A helical minibinder against a YtkA-like domain

Our starting design is a 67-residue helical minibinder that lays its first two helices across strands and loops of the target, a YtkA-like domain-containing protein from Bacteriovoracales.

Target sequence: MKKLIALTIALFSLNAFSHCPNEIVLEQGELCFNYTWTNGPHLNGAHGGGHHHMMKNTGRPMASTLEVAFWKHGDSTHAPVQIEGLRIYPWMIMNNGMEHGSRPETLTYDSARGIYIVSDLYFSKMMGYWEVRFAVLAGSDFDPKSDYVQKFEVEFK

Starting binder sequence: DVRRDFRAFVAEARAESPDLSAGLILELFANYERTELERTARRGGVEAARRLREEYARVIREEAPRL

Backbone model:
């Protein structure tokens, strides 16, 4: 029975350390999150590559869609967590040091799946790189340039 | 300075894609403008943002023909 008990404890110990693919630290505590691109990410280019078929005339920018799930750090059940005042937004850092956002994003919560859906994400091709930034809006003094609490760089393809 | 920002944005955009059209450059710059207006409104209120929007409109009107 000692070997069976020891094996059971070892199996629980292996499962006791919850996998946290990405961390985000909030005032109310530390969460984990994961994300999945369900559409894109699309890098919207300057032109249709020089060929003259109708694709150039339909070269409207394509929106990307990101799904994000949050859970408490250490919660092996990954019980969904909602974050009041959450904003998830695109941010460009240009090589010359200029920074800017994109078109207004749309954030919705799918309560059936326990996930956030970020839609209307537009990423234009520029000299620099795009980030997805996470912020918690707590008042009128939010600065998207500095007041994010987490981010990741968008990898296209 | 709005005019300096506009010219720097154009230079950077055309360094990446030298054949960018004036229309597309202006569409991309609108994202920068929106960001700066939003930050100005939050820091200095809606009247400061309105004045800044007027300045953007003036600079774009004067610079766009030169693109």
């Amino acid at each position: 029975m000692k070997k069976l008990i020891a094996l059971t404890i070892a199996l629980f110990s292996l499962n006791a350390f919850s996998h946290c693919p990405n961390e985000i630290v909030l005032e109310q505590g530390e969460l984990c999150f994961n994300y999945t691109w369900t559409n894109g990410p699309h890098l919207n280019g300057a032109h249709g590559g020089g060929h003259h078929h109708m694709m150039k005339n339909t070269g409207r920018p394509m929106a990307s869609t990101l799904e994000v799930a949050f859970w408490k750090h250490g919660d092996s059940t990954h019980a969904p967590v909602q974050i009041e005042g959450l904003r998830i937004y695109p941010w460009m850092i240009m090589n010359n040091g200029m920074e800017h956002g994109s078109r207004p994003e749309t954030l919705t919560y799918d309560s059936a799946r326990g996930i956030y859906i970020v839609s209307d994400l537009y990423f234009s091709k520029m000299m620099g790189y795009w980030e997805v930034r996470f912020a918690v809006l707590a008042g009128s003094d939010f600065d998207p340039k500095s007041d994010y609490v987490q981010k990741f760089e968008v990898e296209f393809k | 300075d709005v005019r300096r920002d506009f010219r720097a944005f154009v230079a950077e955009a055309r360094a990446e894609s030298p054949d960018l059209s004036a229309g597309l450059i202006l569409e991309l710059f609108a994202n920068y403008e929106r960001t700066e207006l939003e930050r100005t409104a939050r820091r200095g209120g809606v009247e400061a943002a309105r004045r800044l929007r007027e300045e953007y409109a003036r600079v774009i009107r004067e610079e766009a023909p030169r693109l």

On helix 1, the binder's F9, E12 and E16 cover a patch of target methionines: M94, M98, M126 and M127. Helix 2 runs past the target's H100 and reaches its D143 with arginines. Every structure and outcome here is a computer prediction, not a measurement. Each step mutates the best binder so far, the incumbent.

We begin with T35P. This helix 2 threonine touches the target's W91 and H100 and hydrogen-bonds to the backbone of G101. Introducing proline lowers the predicted affinity. Only the W91 contact survives at this position, and proline, which donates no hydrogen bond, may also distort the helix.

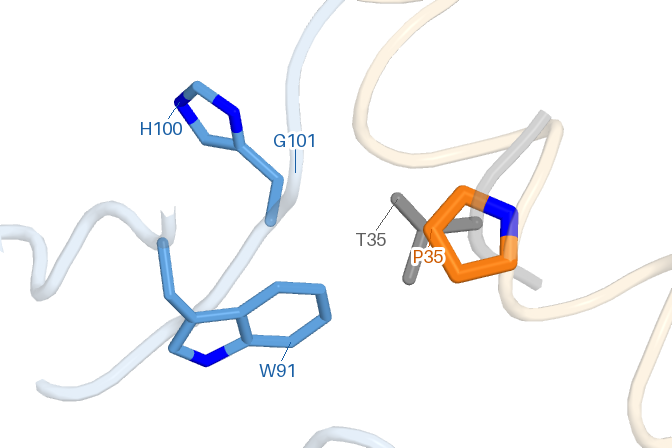
T35P near the target's W91, H100 and G101, with the old side chain gray, the new one orange and target residues blue. Here and below, any dashes link polar atoms that lie close in one sampled model; only those that persist from model to model count as bonds in the text.

Next is L20M, at a loop leucine that grazes the target's A46. Predicted binding goes up, and this becomes the incumbent. The methionine has no lasting target contact, but the binder's L28 now meets S124, and its R42 hydrogen-bonds to the backbone of S140. Other contacts fade, so any benefit is probably indirect.

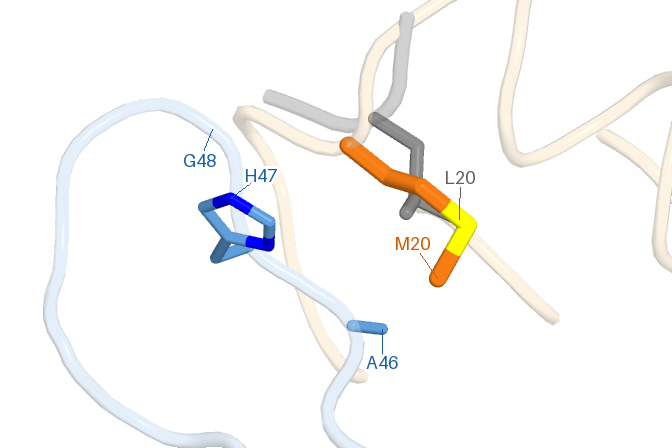
L20M beside the target's A46, H47 and G48.

A13V changes a helix 1 alanine with no regular hold on the target. With valine, the binder appears to bind more tightly in the model, so we keep it. V13 only brushes M94, while the binder's L28 gains the target's M126, perhaps through a small shift in the fit.

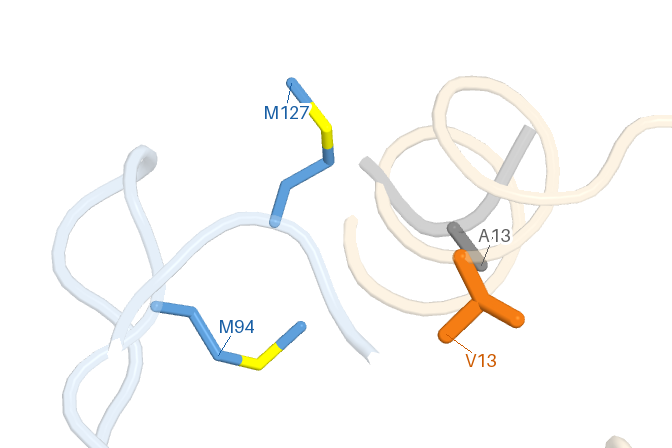
A13V with the target's M94 and M127.

Now take E12H, where the glutamate lies against the target's M94, N96 and M127. The mutation decreases computed affinity. Yet histidine keeps those neighbors, adds N95 and hydrogen-bonds to the backbone of M127. The extra contacts leave the loss unexplained.

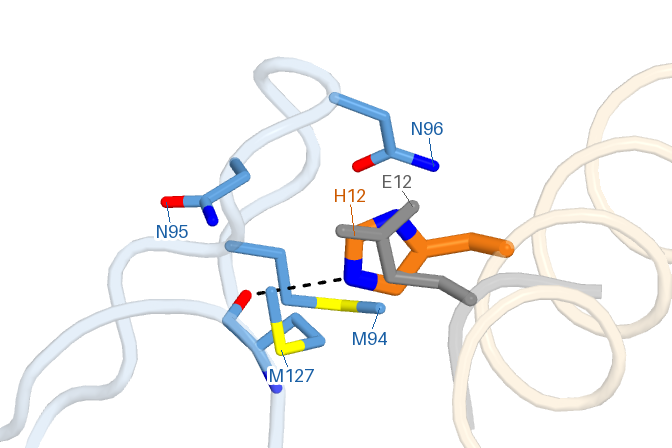
E12H among the target's M94, N95, N96 and M127.

E12W/L28Y changes that same glutamate and a helix 2 leucine touching the target's S124 and M126. Predicted binding drops sharply, and the model cannot place the binder reliably. The larger rings may crowd the interface, but we cannot say which is responsible.

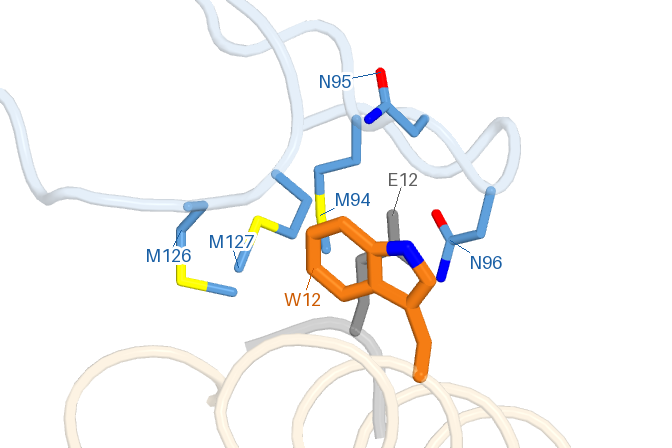
E12W, from E12W/L28Y, near the target's M94, N95, N96, M126 and M127.

T35L returns to the threonine beside the target's W91, H100 and G101. The binder is predicted to bind far less tightly, with no dependable arrangement on the target. Leucine suits helices well, so its extra bulk and missing hydroxyl are likelier problems.

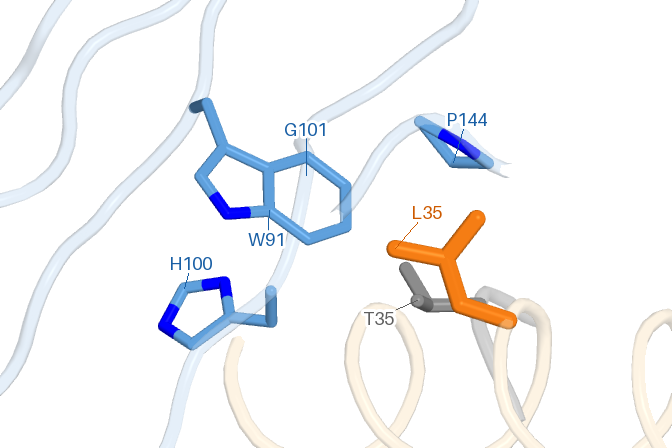
T35L with the target's W91, H100, G101 and P144.

E12D shortens the side chain facing the target's M94, N96 and M127 while keeping its charge. This reduces predicted affinity. Aspartate touches the same residues, so contacts offer no explanation, though it is generally less comfortable in a helix than glutamate.

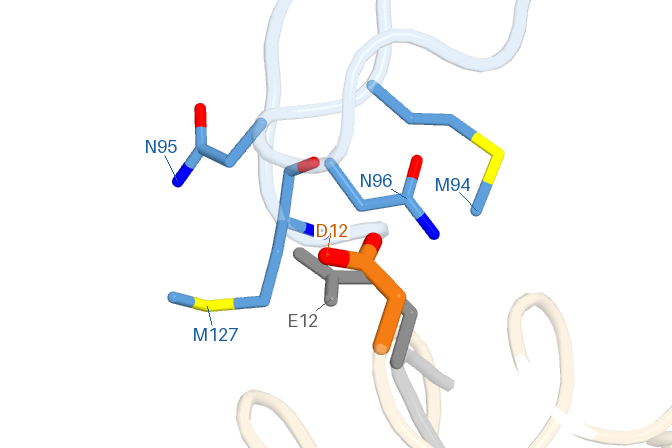
E12D alongside the target's M94, N95, N96 and M127.

E12K/L24V reverses the charge at that site and shortens a helix 2 leucine resting on the target's A46. Modelled binding falls steeply, and no trustworthy complex emerges. Either the positive charge or valine's shorter reach could matter.

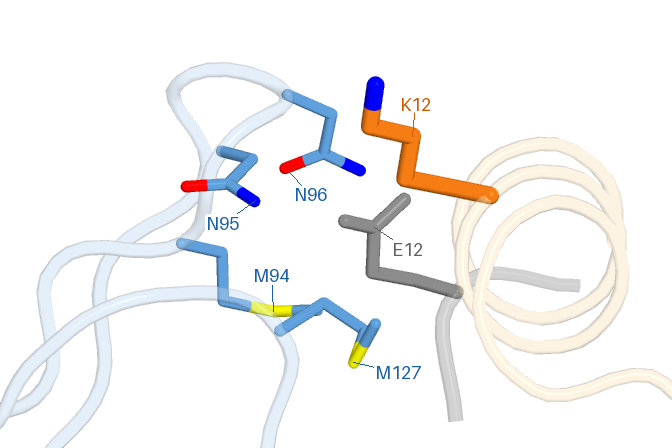
E12K, from E12K/L24V, near the target's M94, N95, N96 and M127.

F9Q/E12N changes the glutamate again, along with the phenylalanine nestled among the target's M94, M98, H100 and M126. The binder is expected to bind much more weakly, and its placement becomes uncertain. Losing an aromatic ring among methionines is plausibly costly, although this pair does not isolate that effect.

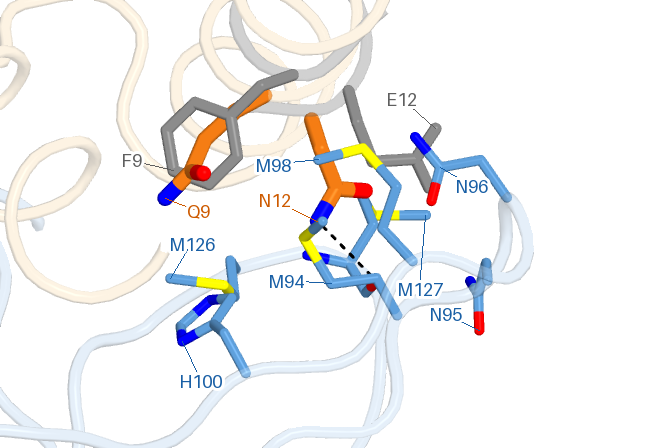
F9Q/E12N facing the target's M94, N95, N96, M98, H100, M126 and M127.

R39K alters a helix 2 arginine that forms a salt bridge with the target's D143 and lies against K145. Introducing lysine greatly decreases predicted affinity. It holds no stable target contact, and the binder's L24 loses A46 too. Charge alone seems insufficient here, and arginine's longer reach and forked tip probably matter.

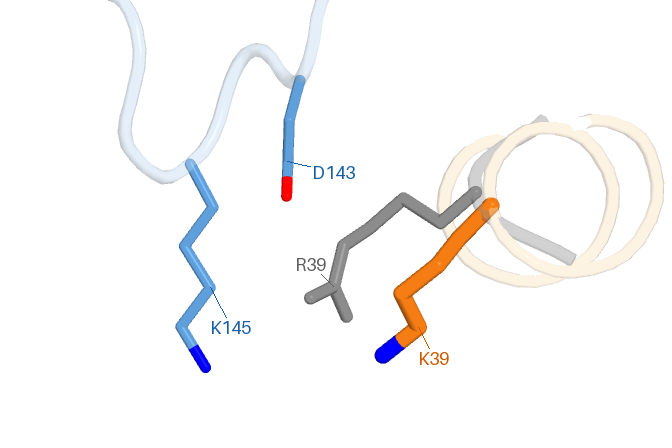
R39K with the target's D143 and K145.

F9Y adds a hydroxyl to the ring surrounded by the target's M94, M98, H100 and M126. Computed binding rises, giving us a new incumbent. Tyrosine keeps all those contacts and hydrogen-bonds to H100. It likely suits this site because the ring serves the methionines while the hydroxyl serves the histidine.

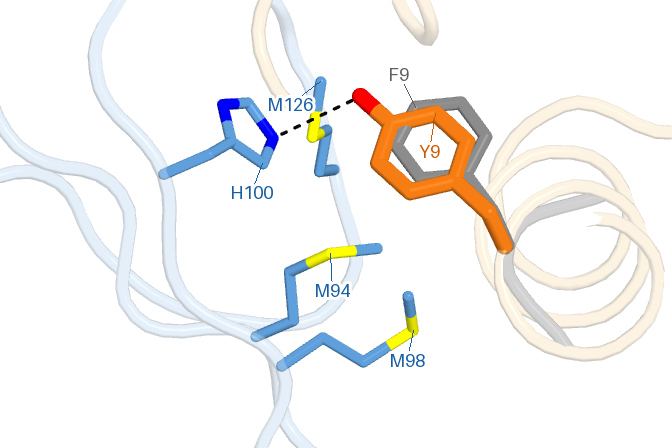
F9Y among the target's M94, M98, H100 and M126.

T35R puts a long, charged side chain where threonine meets the target's W91, H100 and G101. The binder appears to bind much less tightly in the prediction. Arginine still touches W91 and H100, but loses the G101 hydrogen bond and approaches the positive K145, while the binder's R39 loses its salt bridge. Every replacement tried here suggests a site that needs something small and able to hydrogen-bond.

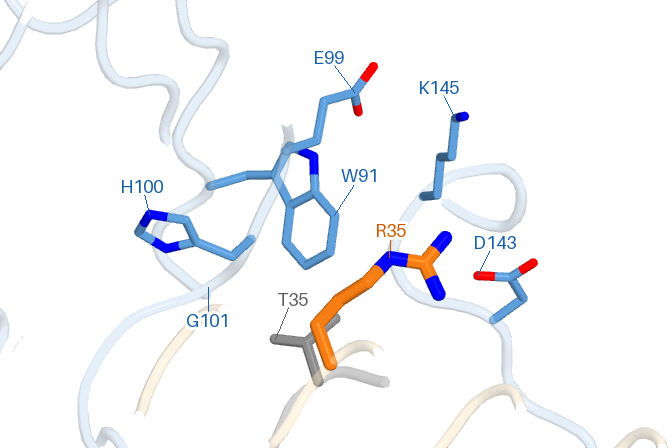
T35R near the target's W91, E99, H100, G101, D143 and K145.

N31A trims a helix 2 asparagine that touches the target's S102 and hydrogen-bonds to the backbone of R103. The mutation cuts predicted affinity severely. Alanine merely skims H100, G101 and S102, and the binder's E16 loses M126. The amide probably helps secure helix 2 against this loop.

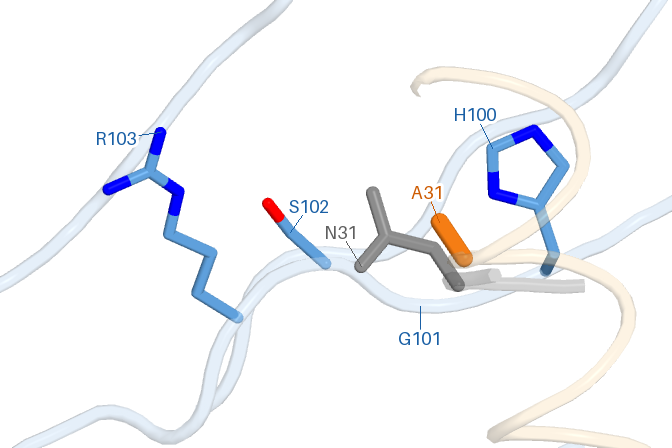
N31A beside the target's H100, G101, S102 and R103.

E27I replaces a helix 2 glutamate that paired with the target's R103 at the start, though it has no consistent partner in the incumbent. Predicted binding goes down. Isoleucine finds no partner either, while the binder's N31 gains H100. We may be losing an intermittent attraction to R103, but the contacts don't settle it.

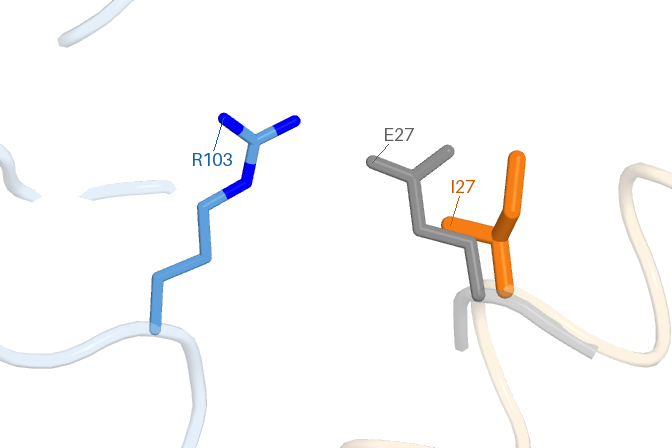
E27I with the target's R103.

V13A/Y56F restores alanine where valine now touches the target's M126, and changes a helix 3 tyrosine with no sustained target contact. The binder is predicted to bind more tightly, and both mutations carry forward. A13 still meets M126, F56 stays out of the interface, and the binder's E12 and L28 shed some contacts. That doesn't explain the gain, and neither mutation can take the credit alone.

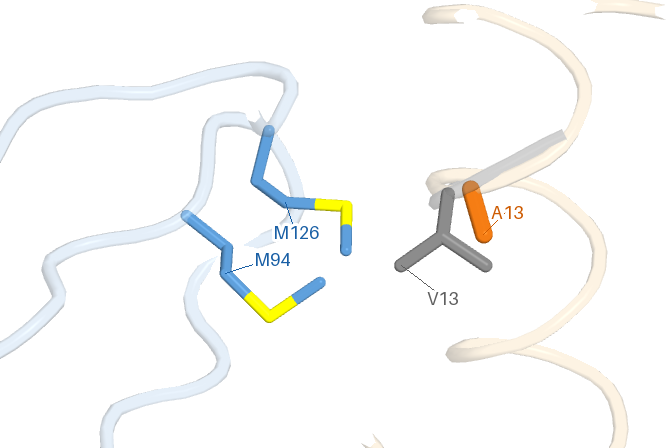
V13A, from V13A/Y56F, near the target's M94 and M126.

Y9F/E12R removes the hydroxyl bonded to the target's H100 and replaces the glutamate touching M94 and N96. Together they decrease predicted affinity sharply, leaving no reliable placement. Earlier designs docked with F9, which casts suspicion on the arginine, though it is never tested alone.

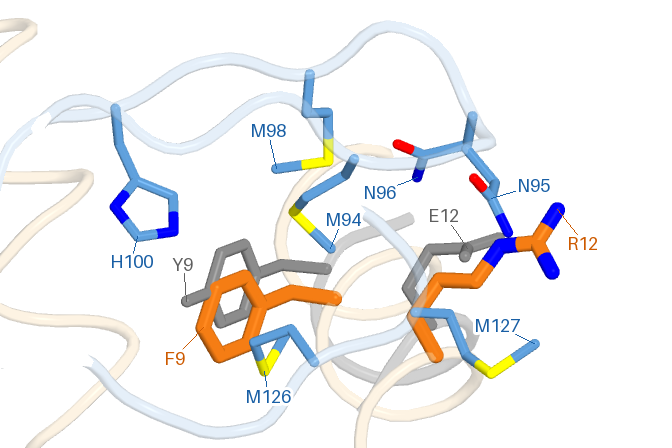
Y9F/E12R facing the target's M94, N95, N96, M98, H100, M126 and M127.

E12I puts a hydrophobic side chain at that spot beside the target's M94 and N96. Predicted binding stays about where it is, and the incumbent stands. Isoleucine keeps both neighbors and adds N95 and M127. Negative charge therefore seems dispensable here, perhaps because nonpolar contact with the methionines can compensate.

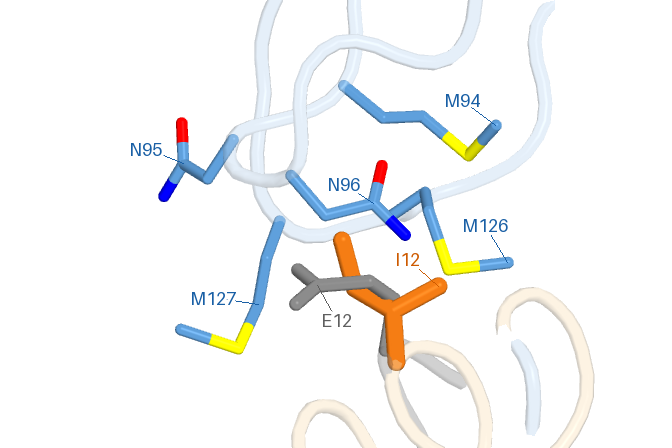
E12I among the target's M94, N95, N96, M126 and M127.

The best design overall carries F9Y/L20M/Y56F, with position 13 back at alanine. Its modelled interface is confident, and it is predicted to bind far better than the start.

Final binder sequence: DVRRDFRAYVAEARAESPDMSAGLILELFANYERTELERTARRGGVEAARRLREEFARVIREEAPRL

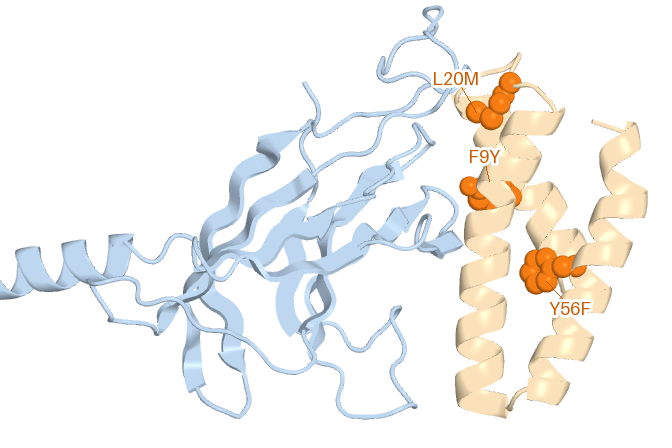
The whole final complex, with the target pale blue, the binder pale orange and side chains that differ from the start as orange spheres.

So what does this target want? On helix 1, the predictions favor tyrosine at binder position 9, with its ring among the target's methionines and its hydroxyl bonded to H100. At 12 they favor glutamate and tolerate isoleucine. Histidine and aspartate do worse there, and tryptophan, lysine, asparagine and arginine appear only in pairs that fare very poorly. Methionine is preferred to leucine at 20, probably for indirect reasons.

On helix 2, the predictions favor asparagine at 31 and threonine at 35 along the target's H100 to R103 stretch, arginine at 39 for D143, and glutamate at 27 near R103. The binder's E16, Y32, R34 and R42 also line the interface but remain untested. They argue against proline or bulk at 35, alanine at 31, isoleucine at 27, and treating lysine as a stand-in for arginine at 39.